Designing a minibinder against a Culturomica sensor histidine kinase

How does a small protein grip a surface that mixes aromatic rings, polar groups and basic loops? This site on a sensor histidine kinase from Culturomica poses that problem: a binder must cover greasy patches without stranding charges or hydrogen-bonding groups away from water. Every structure and effect on binding here comes from computation, not experiment.

Target sequence: MHRSSYDIESRSTELINEFRIIYNEKKITFSLDIPPNTELLYVDPFYFDNCLRNLFDNAIKYSGNEPIITMACTQSEEKTSIIITDNGIGISRNNRKKVFRSFFRSAEAPVVKGHGIGLAFVRQIVKIHGGKLDLQSVPEKGSTFTITLPNKIVKS

Starting binder, 86 residues: SEEEAFEELQEGVIKSLRRLKDIVDEFIAKADSPEVKKAAEKVILAIVFSFMTGTADVDPEEFAAMSDEELKEYFLENLAEYLAAQ

Computed backbone of the complex, before any changes:
């Protein structure tokens, strides 16, 4: 794990541009609420790009033909929160554990398709960075994924 | 149990992805061409994403069992395909 400075705004903008091309048949509304003086994160950019890519892809895939996706970033002196909200179908209480489950062999039931190691990957990478991943969701109201990271490692 | 088997497979795939990333970083450090370096960065990102979304062209059990030599070969095949498509 090789952490370095990470500009959440520029990296997210690049991802949004990619997803507009990939999902050009959908009417996607992306909103970034990242203050211009937001401090750089201290994460491994390779793994963190993949975390954001997974969360955006999930938000789009489960939001029908007119996804509305908001990403907000808030910082205190100790923590940075990255909040990704969608207007998708939401996740029932009974299914919340299942969204963190790894997918199993592609030769089996259709549940294997559309379920990779994605959210389990995000949770592990965030945990390795000393943070946590939280999910709030209401069926038919959409989902909110919150990544909370400590700010840069402090020498005391 | 079935849950333990899922967790072991998940860990195995993630370990192979981390080993593959280290292999690709070494490849990038030795590469002479900026074009090849940029392509390698895009290819490793695409491979990771394919396993995250369940769209990879290799079974997760097979990928989790790959040696470093097999992981490098898998990467180089994808890199060649990417470069040919440019």
């Amino acid at each position: 794990m090789h952490r370095s400075s990470y500009d959440i705004e520029s990296r997210s903008t690049e991802l949004i541009n990619e997803f507009r091309i990939i999902y050009n048949e959908k009417k996607i509304t992306f909103s970034l609420d990242i203050p211009p003086n937001t401090e750089l994160l201290y994460v491994d950019p390779f793994y963190f790009d993949n975390c954001l890519r997974n969360l955006f892809d999930n938000a789009i895939k489960y939001s029908g033909n007119e996804p509305i996706i908001t990403m907000a970033c808030t910082q205190s002196e100790e923590k940075t929160s990255i909040i990704i909200t969608d207007n998708g179908i939401g996740i029932s209480r009974n299914n919340r554990k299942k969204v963190f489950r790894s997918f199993f062999r592609s030769a089996e039931a259709p549940v294997v398709k559309g379920h990779g190691i994605g959210l389990a990957f995000v949770r592990q990478i965030v945990k390795i960075h000393g943070g946590k991943l939280d999910l709030q969701s209401v069926p038919e109201k959409g989902s909110t994924f919150t990544i909370t990271l400590p700010n840069k490692i402090v020498k005391s | 149990s079935e849950e333990e088997a899922f967790e072991e497979l998940q860990e195995g795939v993630i370990k192979s992805l981390r080993r593959l990333k280290d292999i690709v970083d070494e490849f990038i450090a030795k590469a002479d061409s900026p074009e090849v370096k940029k392509a390698a960065e895009k290819v490793i990102l695409a491979i990771v994403f394919s396993f995250m979304t369940g769209t990879a062209d290799v079974d997760p059990e097979e990928f989790a069992a790959m040696s470093d030599e097999e992981l490098k070969e898998y990467f180089l095949e994808n890199l060649a395909e990417y470069l040919a498509a440019q």

The binder meets the target mainly through its first two helices, with a little of the third. The starting design is our initial running best.

Design 1. Q: If p.Glu61Gln were the only difference from the running best, would predicted binding remain the same? A: Yes, about the same. Glu61, in helix 3, forms a salt bridge with target Arg105, whereas neutral glutamine finds no lasting partner. Binder Phe6 meanwhile gains contact with target Arg101. The bridge seems dispensable, and the running best stands.

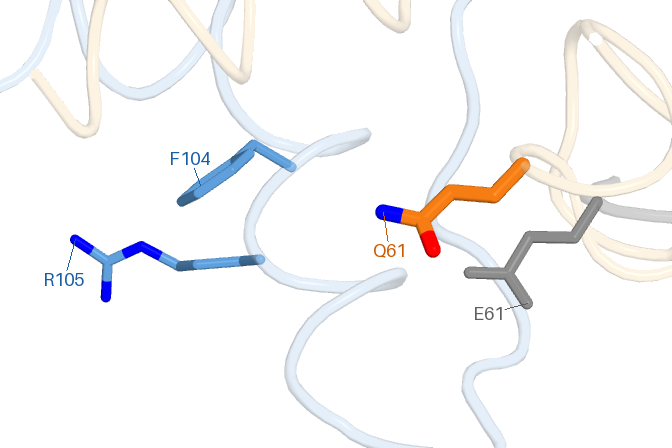
p.Glu61Gln near target Phe104 and Arg105, with the old side chain gray, the new one orange and target residues blue. Here and below, any dashes link polar atoms that lie close in one sampled model; only those that persist from model to model count as bonds in the text.

Design 2. Q: Is p.Lys21Ala predicted to be beneficial, detrimental or neutral? A: Detrimental. Lys21, in helix 1, lies against target Phe46 and Tyr47. Alanine probably cannot reach those rings, although the variant's placement is too uncertain to confirm this. Lysine stays.

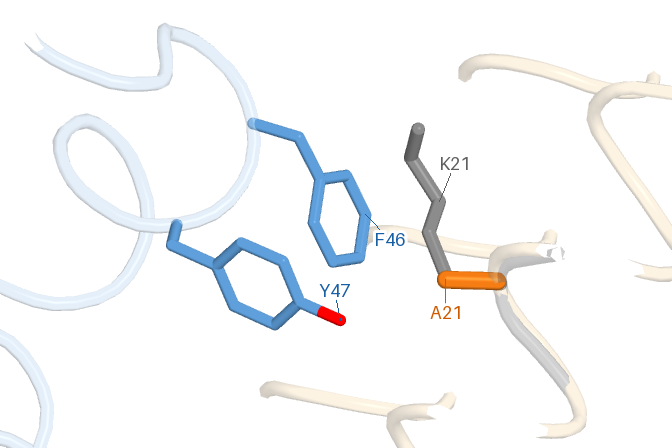
p.Lys21Ala, overlaid on the earlier pose, with target Phe46 and Tyr47.

Design 3. Q: Does p.Met52Trp hurt predicted binding? A: Yes, it does. Met52, in helix 2, nestles among target Asn50, Asn54, Gly118 and Phe121, and hydrogen-bonds to Gly118 backbone to backbone. The variant has no reliable docking arrangement; a rigid indole may be too bulky where flexible methionine fits. Methionine stays.

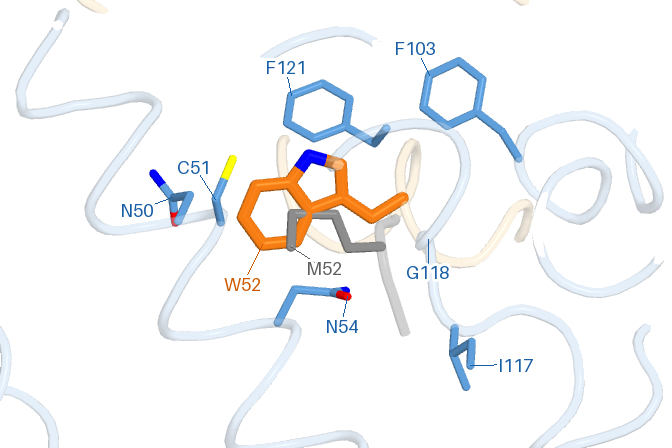
p.Met52Trp among target Asn50, Asn54, Gly118 and Phe121.

Design 4. Q: With p.Ile14Tyr alone, would predicted binding stay level? A: No, it would decrease. Ile14, in helix 1, makes nonpolar contact with target Ile117 and Phe121. Tyrosine's larger ring and polar hydroxyl plausibly suit this patch poorly, but the modelled complex is too doubtful to show how. We keep isoleucine.

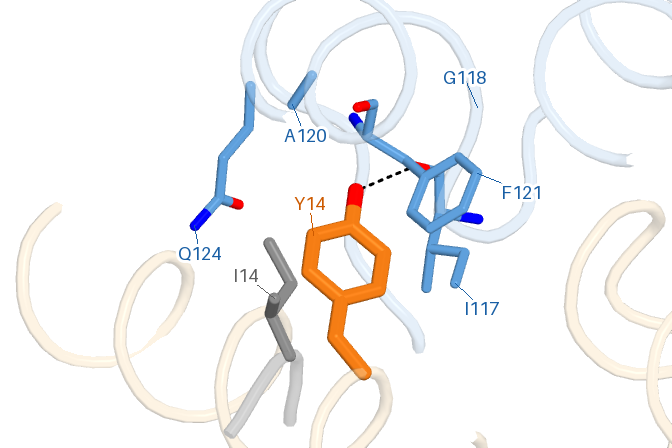
p.Ile14Tyr with target Ile117, Ala120, Phe121 and Gln124.

Design 5. Q: Which label fits the prediction for p.Arg18Lys: beneficial, detrimental or neutral? A: Neutral. Arg18, in helix 1, rests on target Tyr47; lysine only grazes Tyr47, Gln124 and Ile128. Arginine's closer contact apparently adds little over another long, positive side chain. The running best is unchanged.

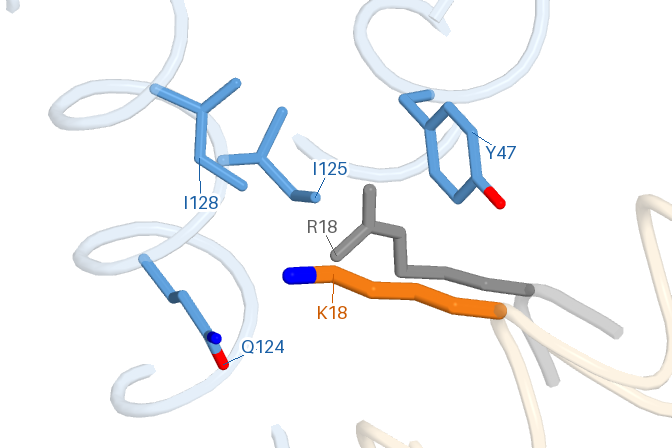
p.Arg18Lys near target Tyr47, Gln124 and Ile128.

Design 6. Q: Is p.Leu45Asn expected to hurt binding? A: No, it helps. Leu45, in helix 2, touches target Phe46, while asparagine holds no persistent contact. The binder shifts: its Glu7 pairs with target Lys127, its Ile14 meets Tyr47 through packing and a backbone hydrogen bond, and its Phe49 leaves Arg53. The gain may come from this repositioning, since Asn45 itself offers no direct explanation. This becomes the running best.

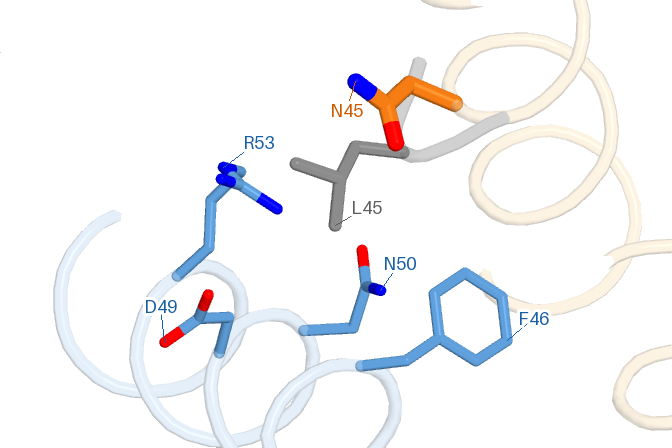
p.Leu45Asn with target Phe46, Asp49, Asn50 and Arg53.

Design 7. Q: If p.Leu17Met were the only difference, would predicted binding hold steady? A: Yes, roughly. Leu17, in helix 1, now leans on target Phe121; methionine merely brushes Phe46. Other contacts disappear, including the bridge from binder Glu7 to target Lys127, with little apparent cost. Either nonpolar side chain seems acceptable, and leucine stays.

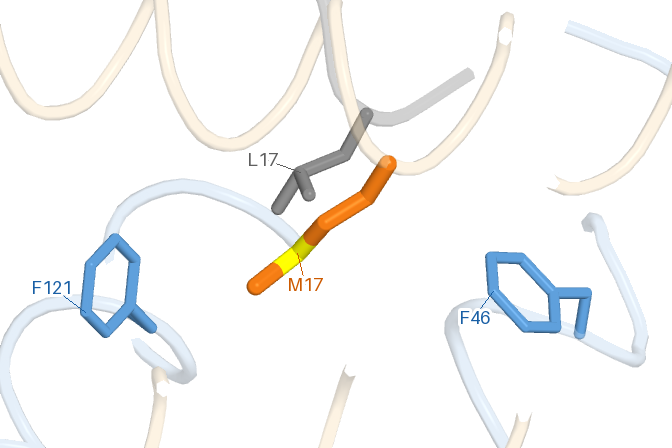
p.Leu17Met near target Phe46 and Phe121.

Design 8. Q: Beneficial, detrimental or neutral: what is predicted for p.Lys21Leu? A: Strongly detrimental. Lys21 touches target Phe46 in the running best, and the leucine variant cannot be placed with confidence. Taken with the alanine result, this suggests that greasiness is not enough: lysine's reach or charge, both useful beside aromatic rings, may matter. Lysine remains.

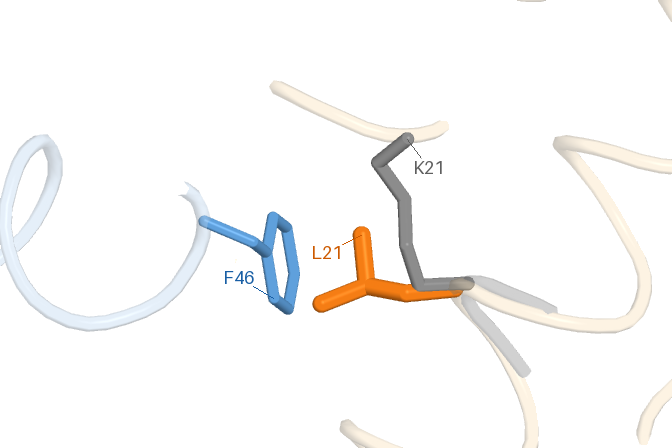
p.Lys21Leu, overlaid on the earlier pose, with target Phe46.

Design 9. Q: Does p.Phe6Asp hurt computed binding? A: No, it helps greatly. Phe6, early in helix 1, sits against target Phe104 and Ala120. Aspartate instead meets Arg101 and hydrogen-bonds to the backbone of Ser102, so a small acid seems well matched to this basic loop. The binder shifts again, giving up the contacts of its Glu7 with Lys127 and its Ile14 with Tyr47. In exchange, binder Gln10 bonds to the target's Phe100 backbone, Lys21 regains Tyr47 and Asn45 reaches Phe46. We carry the change forward.

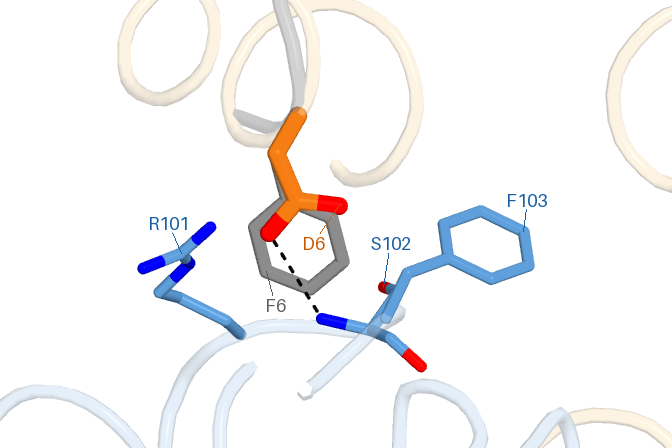
p.Phe6Asp, with the old binder overlaid on the new pose, beside target Arg101, Ser102 and Phe103.

Design 10. Q: Would p.Phe49Glu, on its own, leave predicted binding the same? A: No, it would fall sharply. Phe49, in helix 2, lies across target Arg53 and Asp57. Glutamate holds neither, perhaps because it lacks the flat ring and is repelled by Asp57. The binder moves, and its Gln10 and Lys21 lose their links to the Phe100 backbone and Tyr47, despite new contacts elsewhere. Phenylalanine stays.

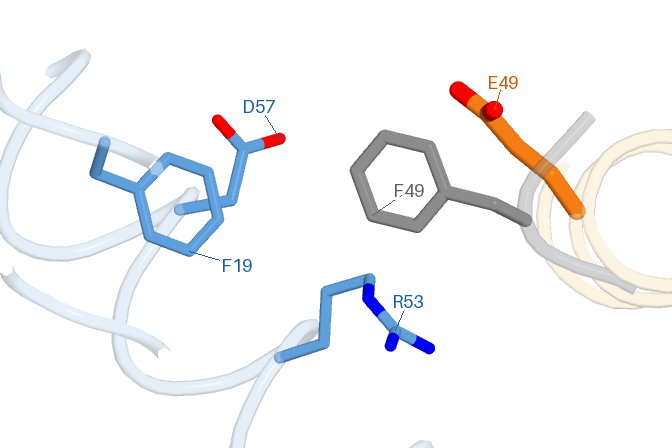
p.Phe49Glu with target Phe19, Arg53 and Asp57.

Design 11. Q: Do the predictions make p.Met52Ala beneficial, detrimental or neutral? A: Detrimental. Alanine keeps the backbone hydrogen bond to target Gly118 and adds one to Ile117, but loses methionine's packing against Asn50, Asn54, Gly118 and Phe121. With tryptophan also faring worse, this pocket seems to need filling without crowding. We retain methionine.

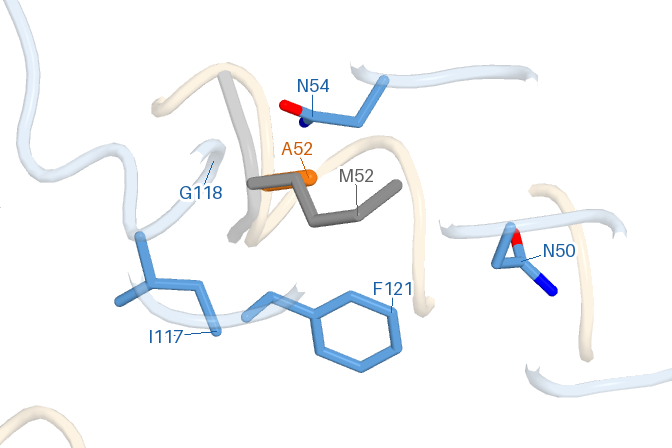
p.Met52Ala among target Asn50, Asn54, Ile117, Gly118 and Phe121.

Design 12. Q: Does p.Glu11Gln weaken predicted binding? A: No, it is essentially unchanged. Glu11, in helix 1, only skims target Gln124, and glutamine has no regular partner. Charge probably matters little at this edge, and the running best stands.

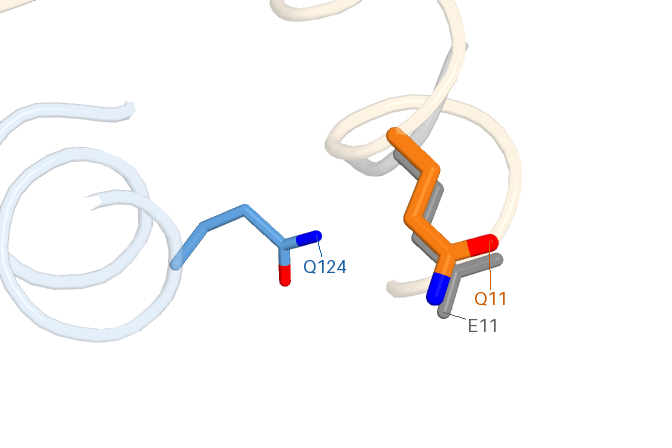
p.Glu11Gln near target Gln124.

Design 13. Q: If p.Gln10Glu were the sole difference, would predicted binding remain the same? A: No, it would increase. Gln10, in helix 1, hydrogen-bonds to target Ser102 and the Phe100 backbone, and touches Ala120. Glutamate gives up the Phe100 bond, keeps the other two contacts and packs against Ser102 and Phe103. Binder Glu3 and Asp6 gain salt bridges to target Lys97 and Arg105, respectively, while binder Ile14 reaches Ala120. Extra negative charge plausibly suits this basic region. This is the new running best.

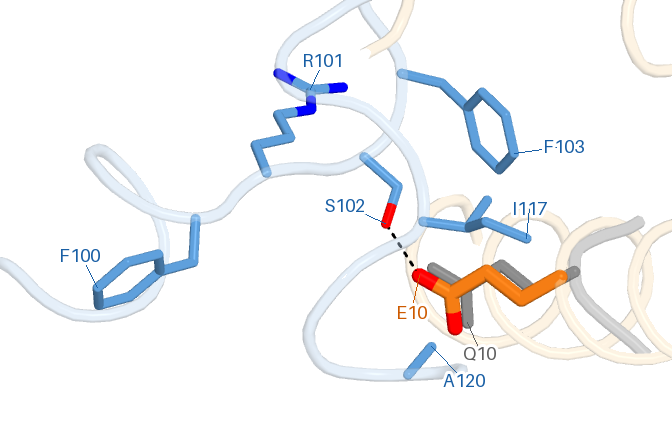
p.Gln10Glu with target Phe100, Ser102, Phe103 and Ala120.

Design 14. Q: Choose a predicted label for p.Thr53Ile: beneficial, detrimental or neutral? A: Neutral. Thr53, in helix 2, is in glancing contact with target Asp57, Gly114, His115 and Gly116. Isoleucine adds only a faint touch on Lys61, so its extra nonpolar surface probably goes unused. Threonine stays.

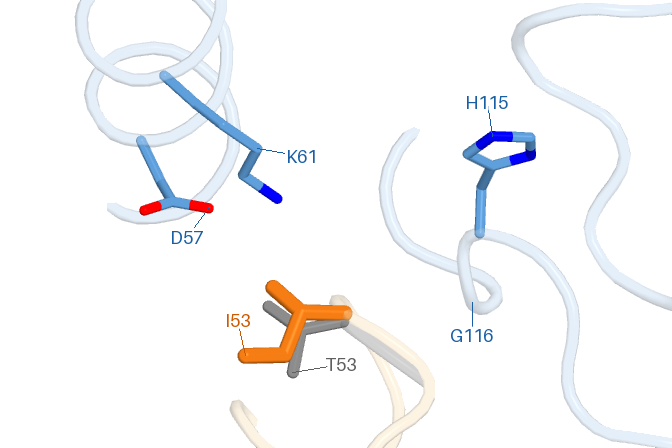
p.Thr53Ile near target Asp57, Lys61, His115 and Gly116.

Design 15. Q: Is p.Ile44Val predicted to hurt binding? A: No, it makes little difference. Ile44, in helix 2, rests against target Phe46, and so does valine. The smaller branched side chain apparently covers enough of the ring. The running best keeps isoleucine.

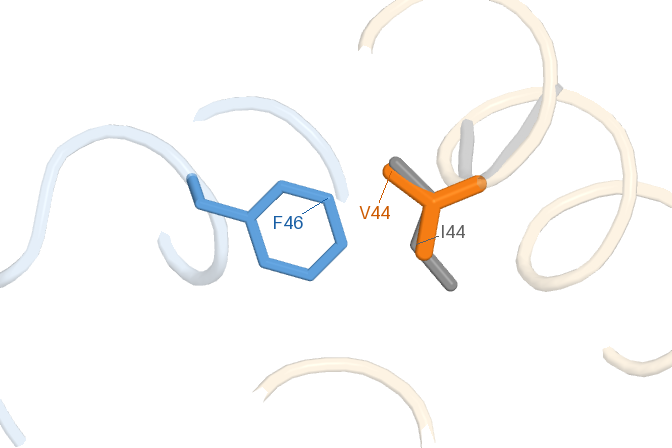
p.Ile44Val beside target Phe46.

Design 16. Q: With only p.Ile44Trp changed, would predicted binding stay the same? A: No, it would drop steeply. Tryptophan keeps isoleucine's contact with target Phe46, hydrogen-bonds to that residue's backbone and reaches Tyr47. Target Asp44 gains a salt bridge with binder Lys21 but also approaches the like-charged binder Asp25. Farther away, binder Glu2, Asp6 and Glu10 lose target Arg101, Arg105 and Phe103, respectively. Local bulk seems to cost the distant loop contacts, so isoleucine stays.

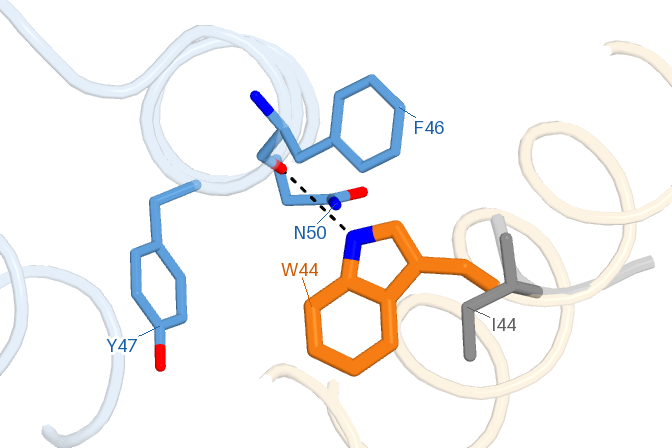
p.Ile44Trp with target Phe46, Tyr47 and Asn50.

Design 17. Q: Is the predicted effect of p.Glu11Phe beneficial, detrimental or neutral? A: Neutral. Phenylalanine, like glutamate, hardly reaches target Gln124. Acid, amide and aromatic ring all fare alike here, suggesting that this position contributes little. Glutamate stays.

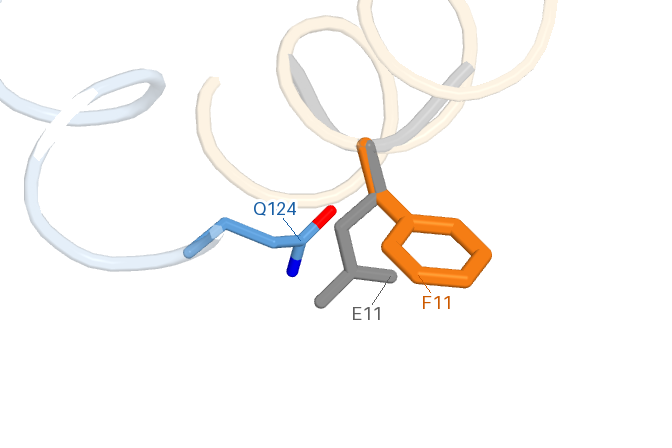
p.Glu11Phe near target Gln124.

The overall best is design 13, carrying p.Leu45Asn, p.Phe6Asp and p.Gln10Glu. Its predicted binding is far better than the starting design's, and its interface is modelled with confidence.

Final sequence: SEEEADEELEEGVIKSLRRLKDIVDEFIAKADSPEVKKAAEKVINAIVFSFMTGTADVDPEEFAAMSDEELKEYFLENLAEYLAAQ

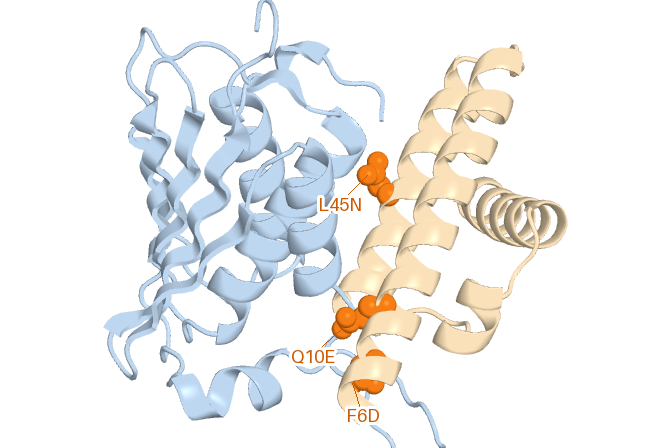
The final complex, with the target pale blue, the binder pale orange and side chains that differ from the start as orange spheres.

What does this target want? The predictions favor acids at binder positions 6 and 10, facing the target loop from Arg101 to Arg105. They favor Ile14 against target Ile117 and Phe121, and long, positive Lys21 beside Phe46 and Tyr47. In helix 2, they favor isoleucine or valine at 44, an aromatic ring at 49 over Arg53 and Asp57, and flexible methionine filling the pocket at 52. Asparagine is preferred to leucine at 45, and in the final model it touches target Phe46 and hydrogen-bonds to Asn50 and Arg53.

Binder positions 11, 17, 18, 53 and 61 tolerate the changes tried. The predictions argue against large aromatics at 14, 44 and 52, alanine at 52, glutamate at 49, and trading Lys21 for a shorter nonpolar side chain.